The target was a TonB-dependent receptor from Phnomibacter ginsenosidimutans.

Target sequence: MLTYGVEIRTLNDVSLRWRKNAGRQWTFAMQGKRGSNELQTPNPKFDNRNYAVTYYELMPSITYTLGAKFRATTLYKWNEKKGNANSIPQLSTTNSLQVESKYNLVQSGVFTAKLTYSSIDFTGTSNSTVSYFMLDGLQPGKNFLWNIDFTKRLANALEISFQYEGRKAGESRTVHVGRASLRAVL

Starting binder: SSWSVELTIKNEIEIKFPDGSEIILKIEIVYKVSYPDNTLIPYFEKRIRIRASDGFEIDILIIIKFIFHN

Structure prediction before any mutation:
């Protein structure tokens, strides 16, 4: 006999985003959020899955745009998450820097590259339902992520794409994933 | 130059049942003010998604724009 519990997840979030275009090339933005993420199980047998977390986030960013051919965004994120899981205190503080560039190279296709560094200071229960949310799916300590995406239309009927991503999370080995595809676009 | 300010309020409730079925209720309210457009159109969206354990899904989306008059 398998035992199943009802799970009720509640998310509340309030965010404010300010954005300013300064001429045609520069965009400045600031976003702040405050919210909560809770999981409750009415069946006491599953109480060890319960959590309640409150979070705050600030994300300033700057975007540079040059016509239709180039755009680059630098984004910083500060995030704090605090709460309890199974009566055990959970606290994380994340500081991240991300740079994303997009090149539209006429006749050569579209390149997108993204680099992310995240530093996470975490106190709490590892390998739990809440730890994925607390760590944004990363590891405590230093995390490096990078992505390259390329898409080109070959002759009017074909599109080729290439996607590469790599990551180094905490003390783990570096992981590399590459994908290539071809689509008929008729 | 131009600028905008956007306030978003989200509430989401997800209920998962042991048989794999789920109910998702989402409410999103957005207020946005832009310059030089000087337009204020409050936006309301409500989504109700019900998914059966066999994968059948009902997804109801209600969007309301409020016309702001002086």

All structures and outcomes described here were predicted by computation, and none was checked by experiment.

The first mutant, T8L, ranked level with the starting design, which remained the incumbent. Thr8, in the binder's first strand, formed a backbone hydrogen bond with target Ser15, and leucine kept it. A bond between main chains does not use the threonine hydroxyl, which probably explained the tolerance.

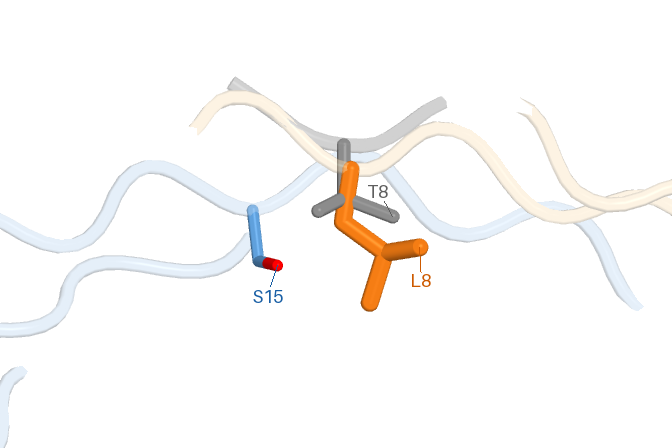
T8L beside target Ser15, with the old side chain in gray, the new one in orange and the target in blue. In every panel, a dashed line is a polar contact in that particular model; the description keeps to bonds found in a majority of the models.

S2H was predicted to be harmless but no help, and was not kept. Histidine preserved the backbone pairing with target Asn21 but lost the serine's additional hydrogen bond to that residue. Binder Ser1 gained hydrogen bonds to target Arg19 and Asn21, and binder Lys10 settled against target Asp13, without net benefit.

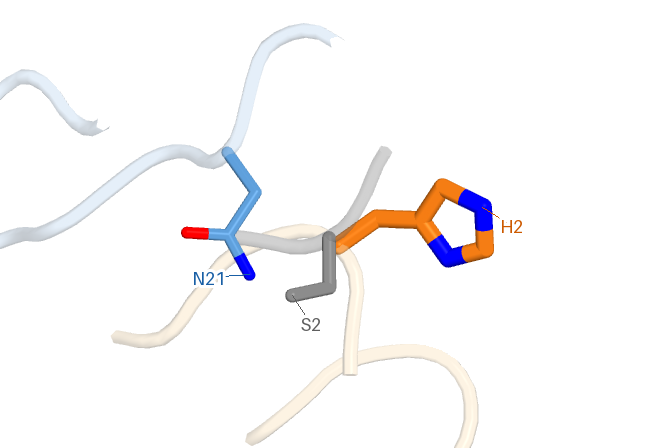
S2H with target Asn21.

I9G was expected to reduce affinity sharply and was rejected. Ile9, in the binder's first strand, had rested against target Val14; with glycine, the binder could not be placed reliably. Glycine removes the hydrophobic side chain and makes a strand more flexible, and either effect could have contributed.

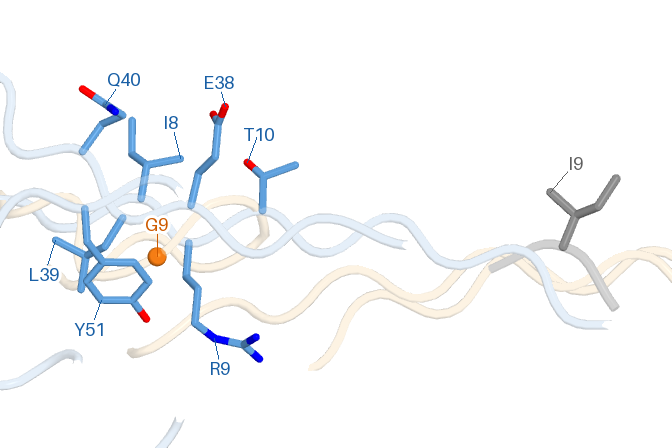
I9G laid onto the incumbent's pose, with target residues including Ile8, Arg9 and Thr10.

S1Q left the ranking essentially unchanged, so the incumbent stood. The serine at the binder's N-terminus only grazed target residues Lys20 to Gly23, whereas glutamine hydrogen-bonded to target Lys20. At a chain end, such a bond may barely repay the cost of displacing water and ordering the residue.

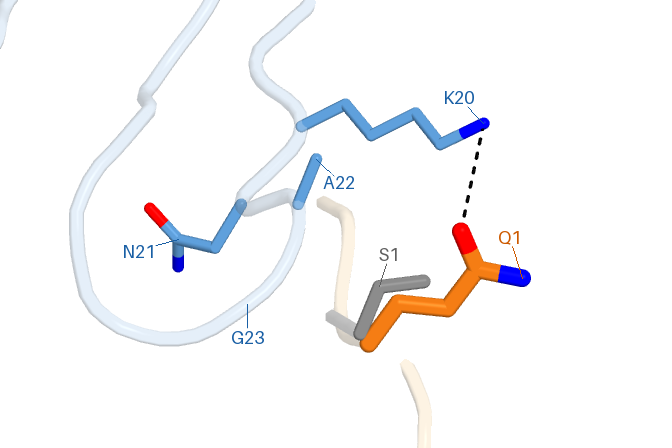
S1Q near target Lys20, Asn21, Ala22 and Gly23.

The calculation was indifferent to N11F, and it was set aside. In the binder's first strand, a hydrogen bond to target Asn12 gave way to phenylalanine packing against target Thr10 and Asn12. Binder Lys10 and Glu12 also gained packing with target Asp13 and Leu11, respectively. The added contact may simply have offset the lost bond.

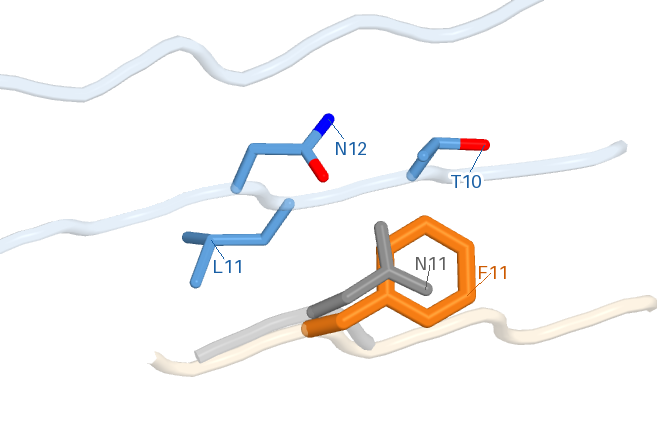
N11F with target Thr10, Leu11 and Asn12.

P18S was expected to leave affinity about the same and was not adopted. Pro18, in the loop after the binder's first strand, lay against target Gly5 and Val6. Serine instead touched target Leu2 and made a backbone hydrogen bond with target Gly5, apparently an even exchange.

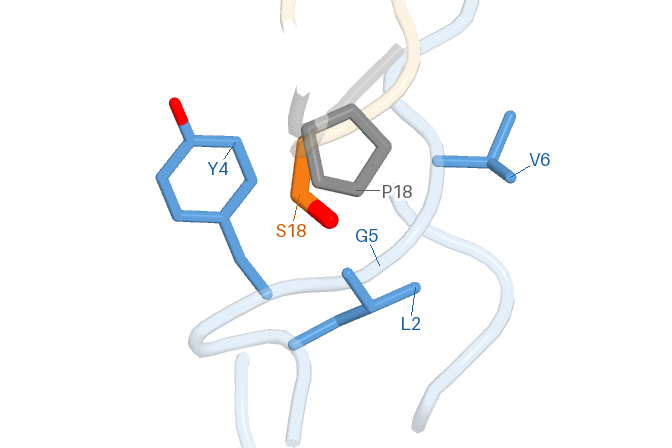
P18S among target Leu2, Tyr4, Gly5 and Val6.

I9R ranked alongside the incumbent and did not replace it. Arginine leaned on target Val14, as isoleucine had. Although its tip is charged, arginine has a long hydrocarbon stem, which plausibly supplied the nonpolar surface that glycine lacked.

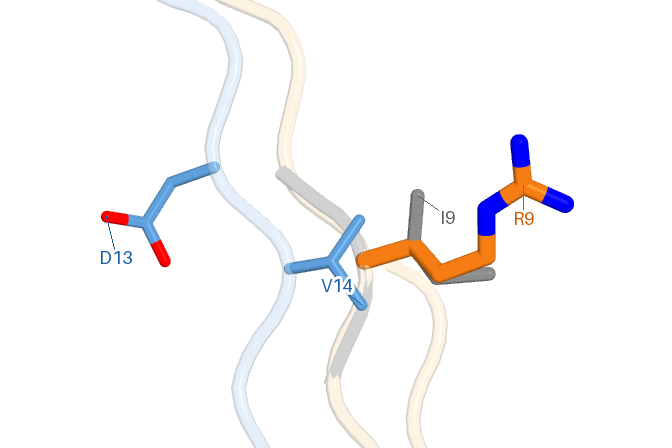
I9R beside target Asp13 and Val14.

L25R was favored by the calculation and became the incumbent. Position 25 lay in the binder's second strand, where neither leucine nor arginine kept a persistent contact with the target, so direct contacts did not explain the gain. Exchanging a hydrophobic residue for a charged one may have suited the binder's own sheet.

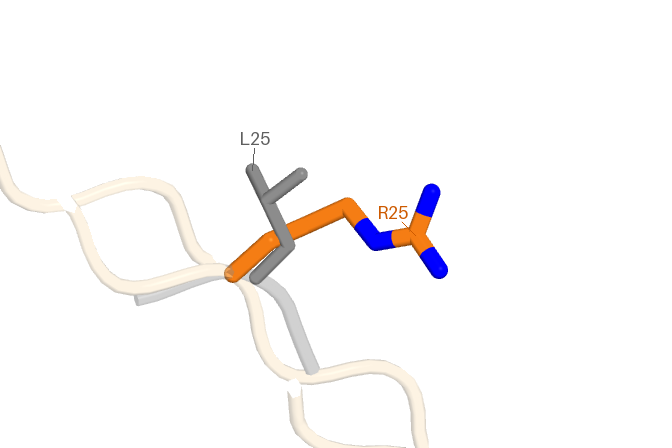
L25R, with no target residue near enough to draw.

Made on the L25R background, I9N was expected to be a far weaker binder and was discarded. Where isoleucine had met target Val14, asparagine left no dependable model of the complex. Asparagine is short, polar and a poor strand former. Together with the glycine and arginine results, this suggested that the position needed substantial hydrocarbon surface, a residue comfortable in a strand, or both.

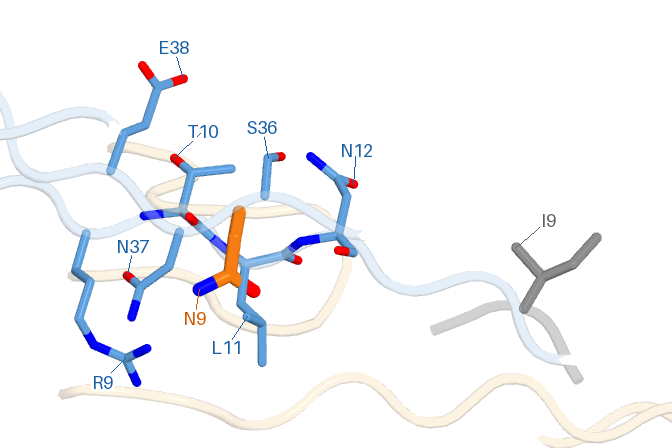
I9N laid onto the incumbent's pose, with target residues including Arg9, Thr10, Leu11 and Asn12.

V30I was predicted to be neutral and was not carried forward. This second-strand position engaged the target steadily with neither residue. Elsewhere, a backbone hydrogen bond that the incumbent made between its Pro18 and target Leu2 disappeared at no evident cost, suggesting that it was dispensable.

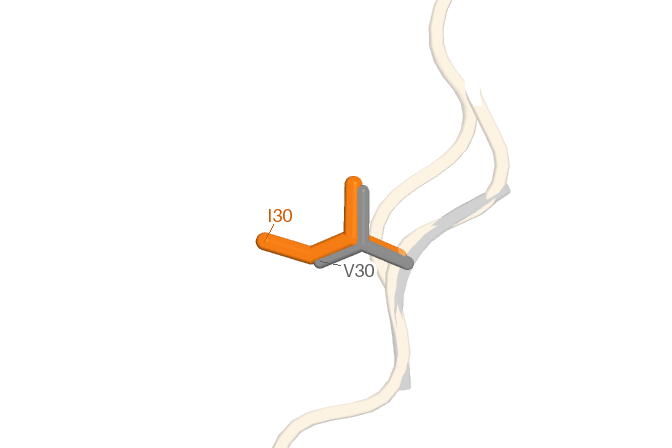
V30I, with no target residue within drawing distance.

N11V made no appreciable difference to the ranking, and asparagine stayed. Valine gave up the hydrogen bond to target Asn12 and only brushed target Leu11 and Asn12. Since little replaced it this time, the bond probably contributed little, which also offered a simpler reading of N11F.

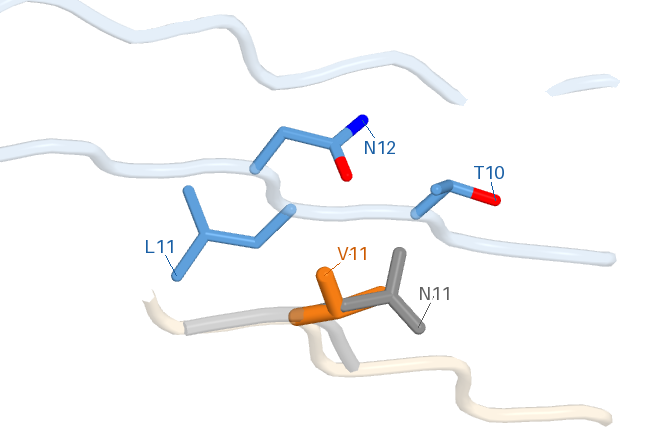
N11V near target Thr10, Leu11 and Asn12.

With T8A, predicted affinity held steady and the incumbent was retained. Alanine maintained the main-chain bond to target Ser15, while binder Glu12 picked up packing against target Leu11. Shrinking this side chain seemed to matter as little as enlarging it had.

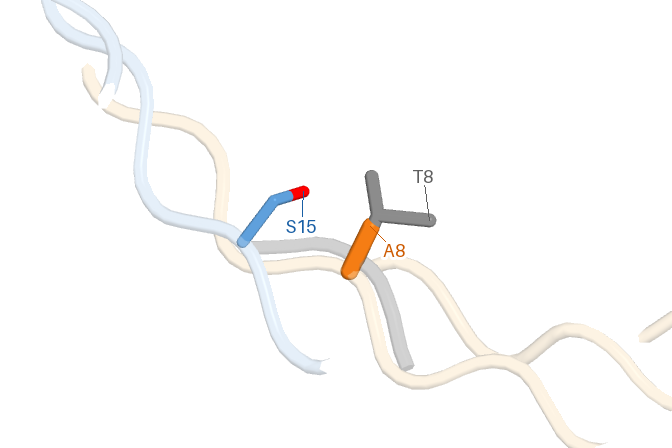
T8A with target Ser15.

P42L was expected to enhance affinity and joined L25R in the incumbent. Neither residue at this site in the binder's third strand had lasting contact with the target, leaving the gain without a direct explanation at the interface. Proline lacks the amide hydrogen used in sheet pairing and restricts the backbone, so leucine may have allowed a more regular strand.

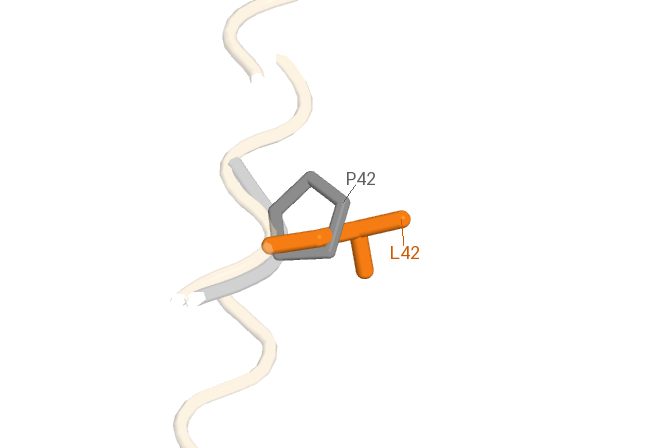
P42L, with no target residue close enough to show.

T8R was neither favored nor disfavored, and was dropped. The backbone hydrogen bond to target Ser15 persisted with arginine, as it had with leucine and alanine. Across these differences in size and charge, binder position 8 appeared to act through its main chain.

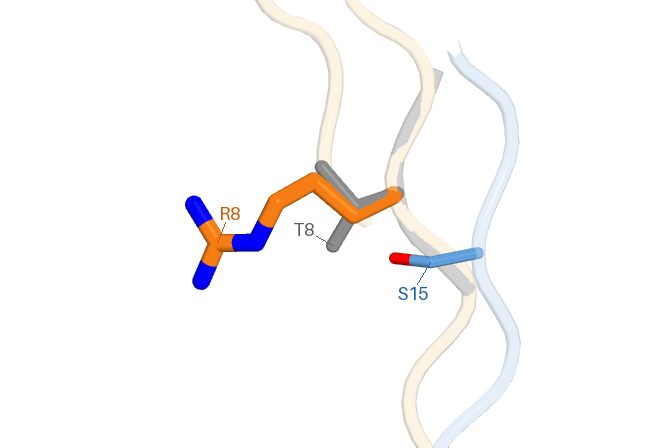
T8R beside target Ser15.

P36S ranked better and was carried forward with L25R and P42L. The site, in the binder's second strand, had no stable contact with the target before or after. As at position 42, removing a proline may have eased the local backbone geometry, though the contacts could not establish this.

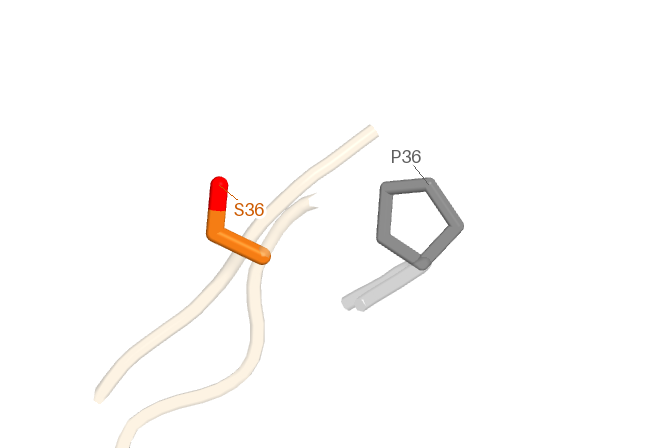
P36S, with the previous binder laid onto the new pose and no target residue near enough to draw.

S2D was expected to bind about as well as the new incumbent and was not retained. Aspartate held the backbone pairing with target Asn21 and rested against that residue in place of the serine's extra hydrogen bond. The negative charge brought no apparent advantage or penalty.

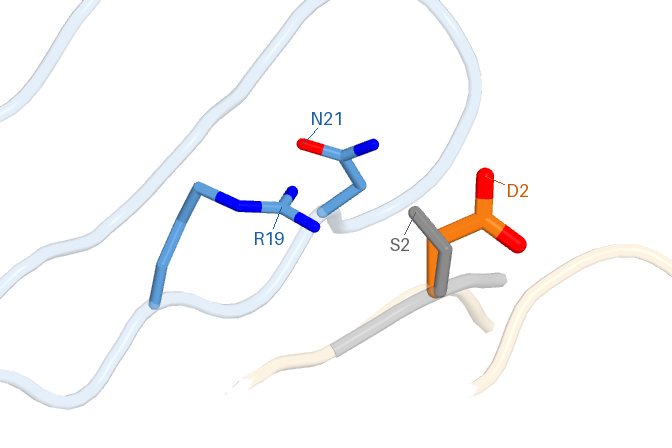
S2D with target Arg19 and Asn21.

S2N also tied in the ranking, leaving the incumbent in place. Like aspartate, asparagine kept the main-chain bond to target Asn21 and traded the additional hydrogen bond for packing. The backbone pairing, shared by every residue tried here, probably mattered more than the side chain.

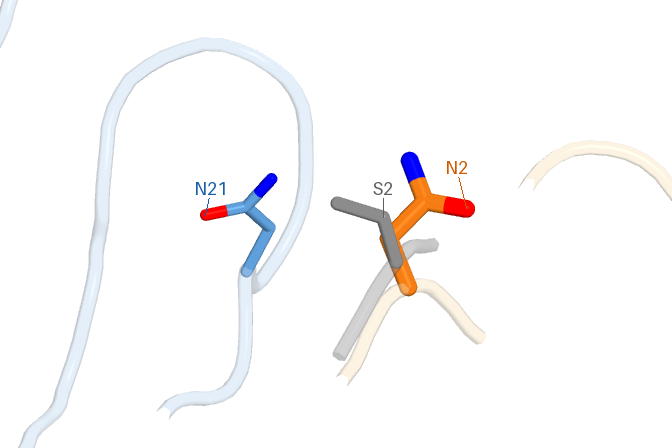
S2N beside target Asn21.

The best design overall was L25R/P36S/P42L, which ranked far better than the start and had a confidently predicted interface.

Final binder: SSWSVELTIKNEIEIKFPDGSEIIRKIEIVYKVSYSDNTLILYFEKRIRIRASDGFEIDILIIIKFIFHN

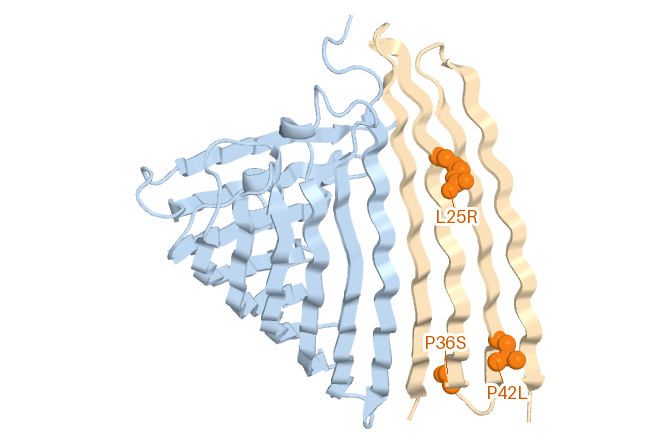
The final complex, with the target in pale blue, the binder in pale orange and the L25R/P36S/P42L side chains as orange spheres.

The predictions favored a binder that paired its first strand with a strand of the target. In the final model, binder Ser2, Ser4, Glu6, Thr8, Lys10, Glu12, Glu14 and Lys16 made backbone hydrogen bonds with target Asn21, Arg19, Arg17, Ser15, Asp13, Leu11, Arg9 and Glu7, respectively. Of these binder positions, only 2 and 8 were varied, and both accepted quite different side chains without gain or loss.

Between the paired residues, binder Trp3, Leu7 and Ile9 laid nonpolar side chains against target Lys20, Leu16 and Val14. Only position 9 was probed, and there the calculation preferred a side chain with ample hydrocarbon: isoleucine or arginine served, while glycine and asparagine were the substitutions to avoid. Binder Asn11 hydrogen-bonded to target Asn12, and binder Pro18 met target Leu2 and Gly5, but both were replaceable. The starting salt bridges from binder Glu12 and Glu14 to target Arg9 were absent from the final model, so a better ranking did not appear to require them.

No mutation at the interface improved the ranking, even when it added contacts. The predictions instead favored preserving the paired strand and its packing against target Val14, with arginine at binder position 25 and serine and leucine replacing the prolines at 36 and 42. Those mutations may have helped by supporting the sheet that presented the binding strand.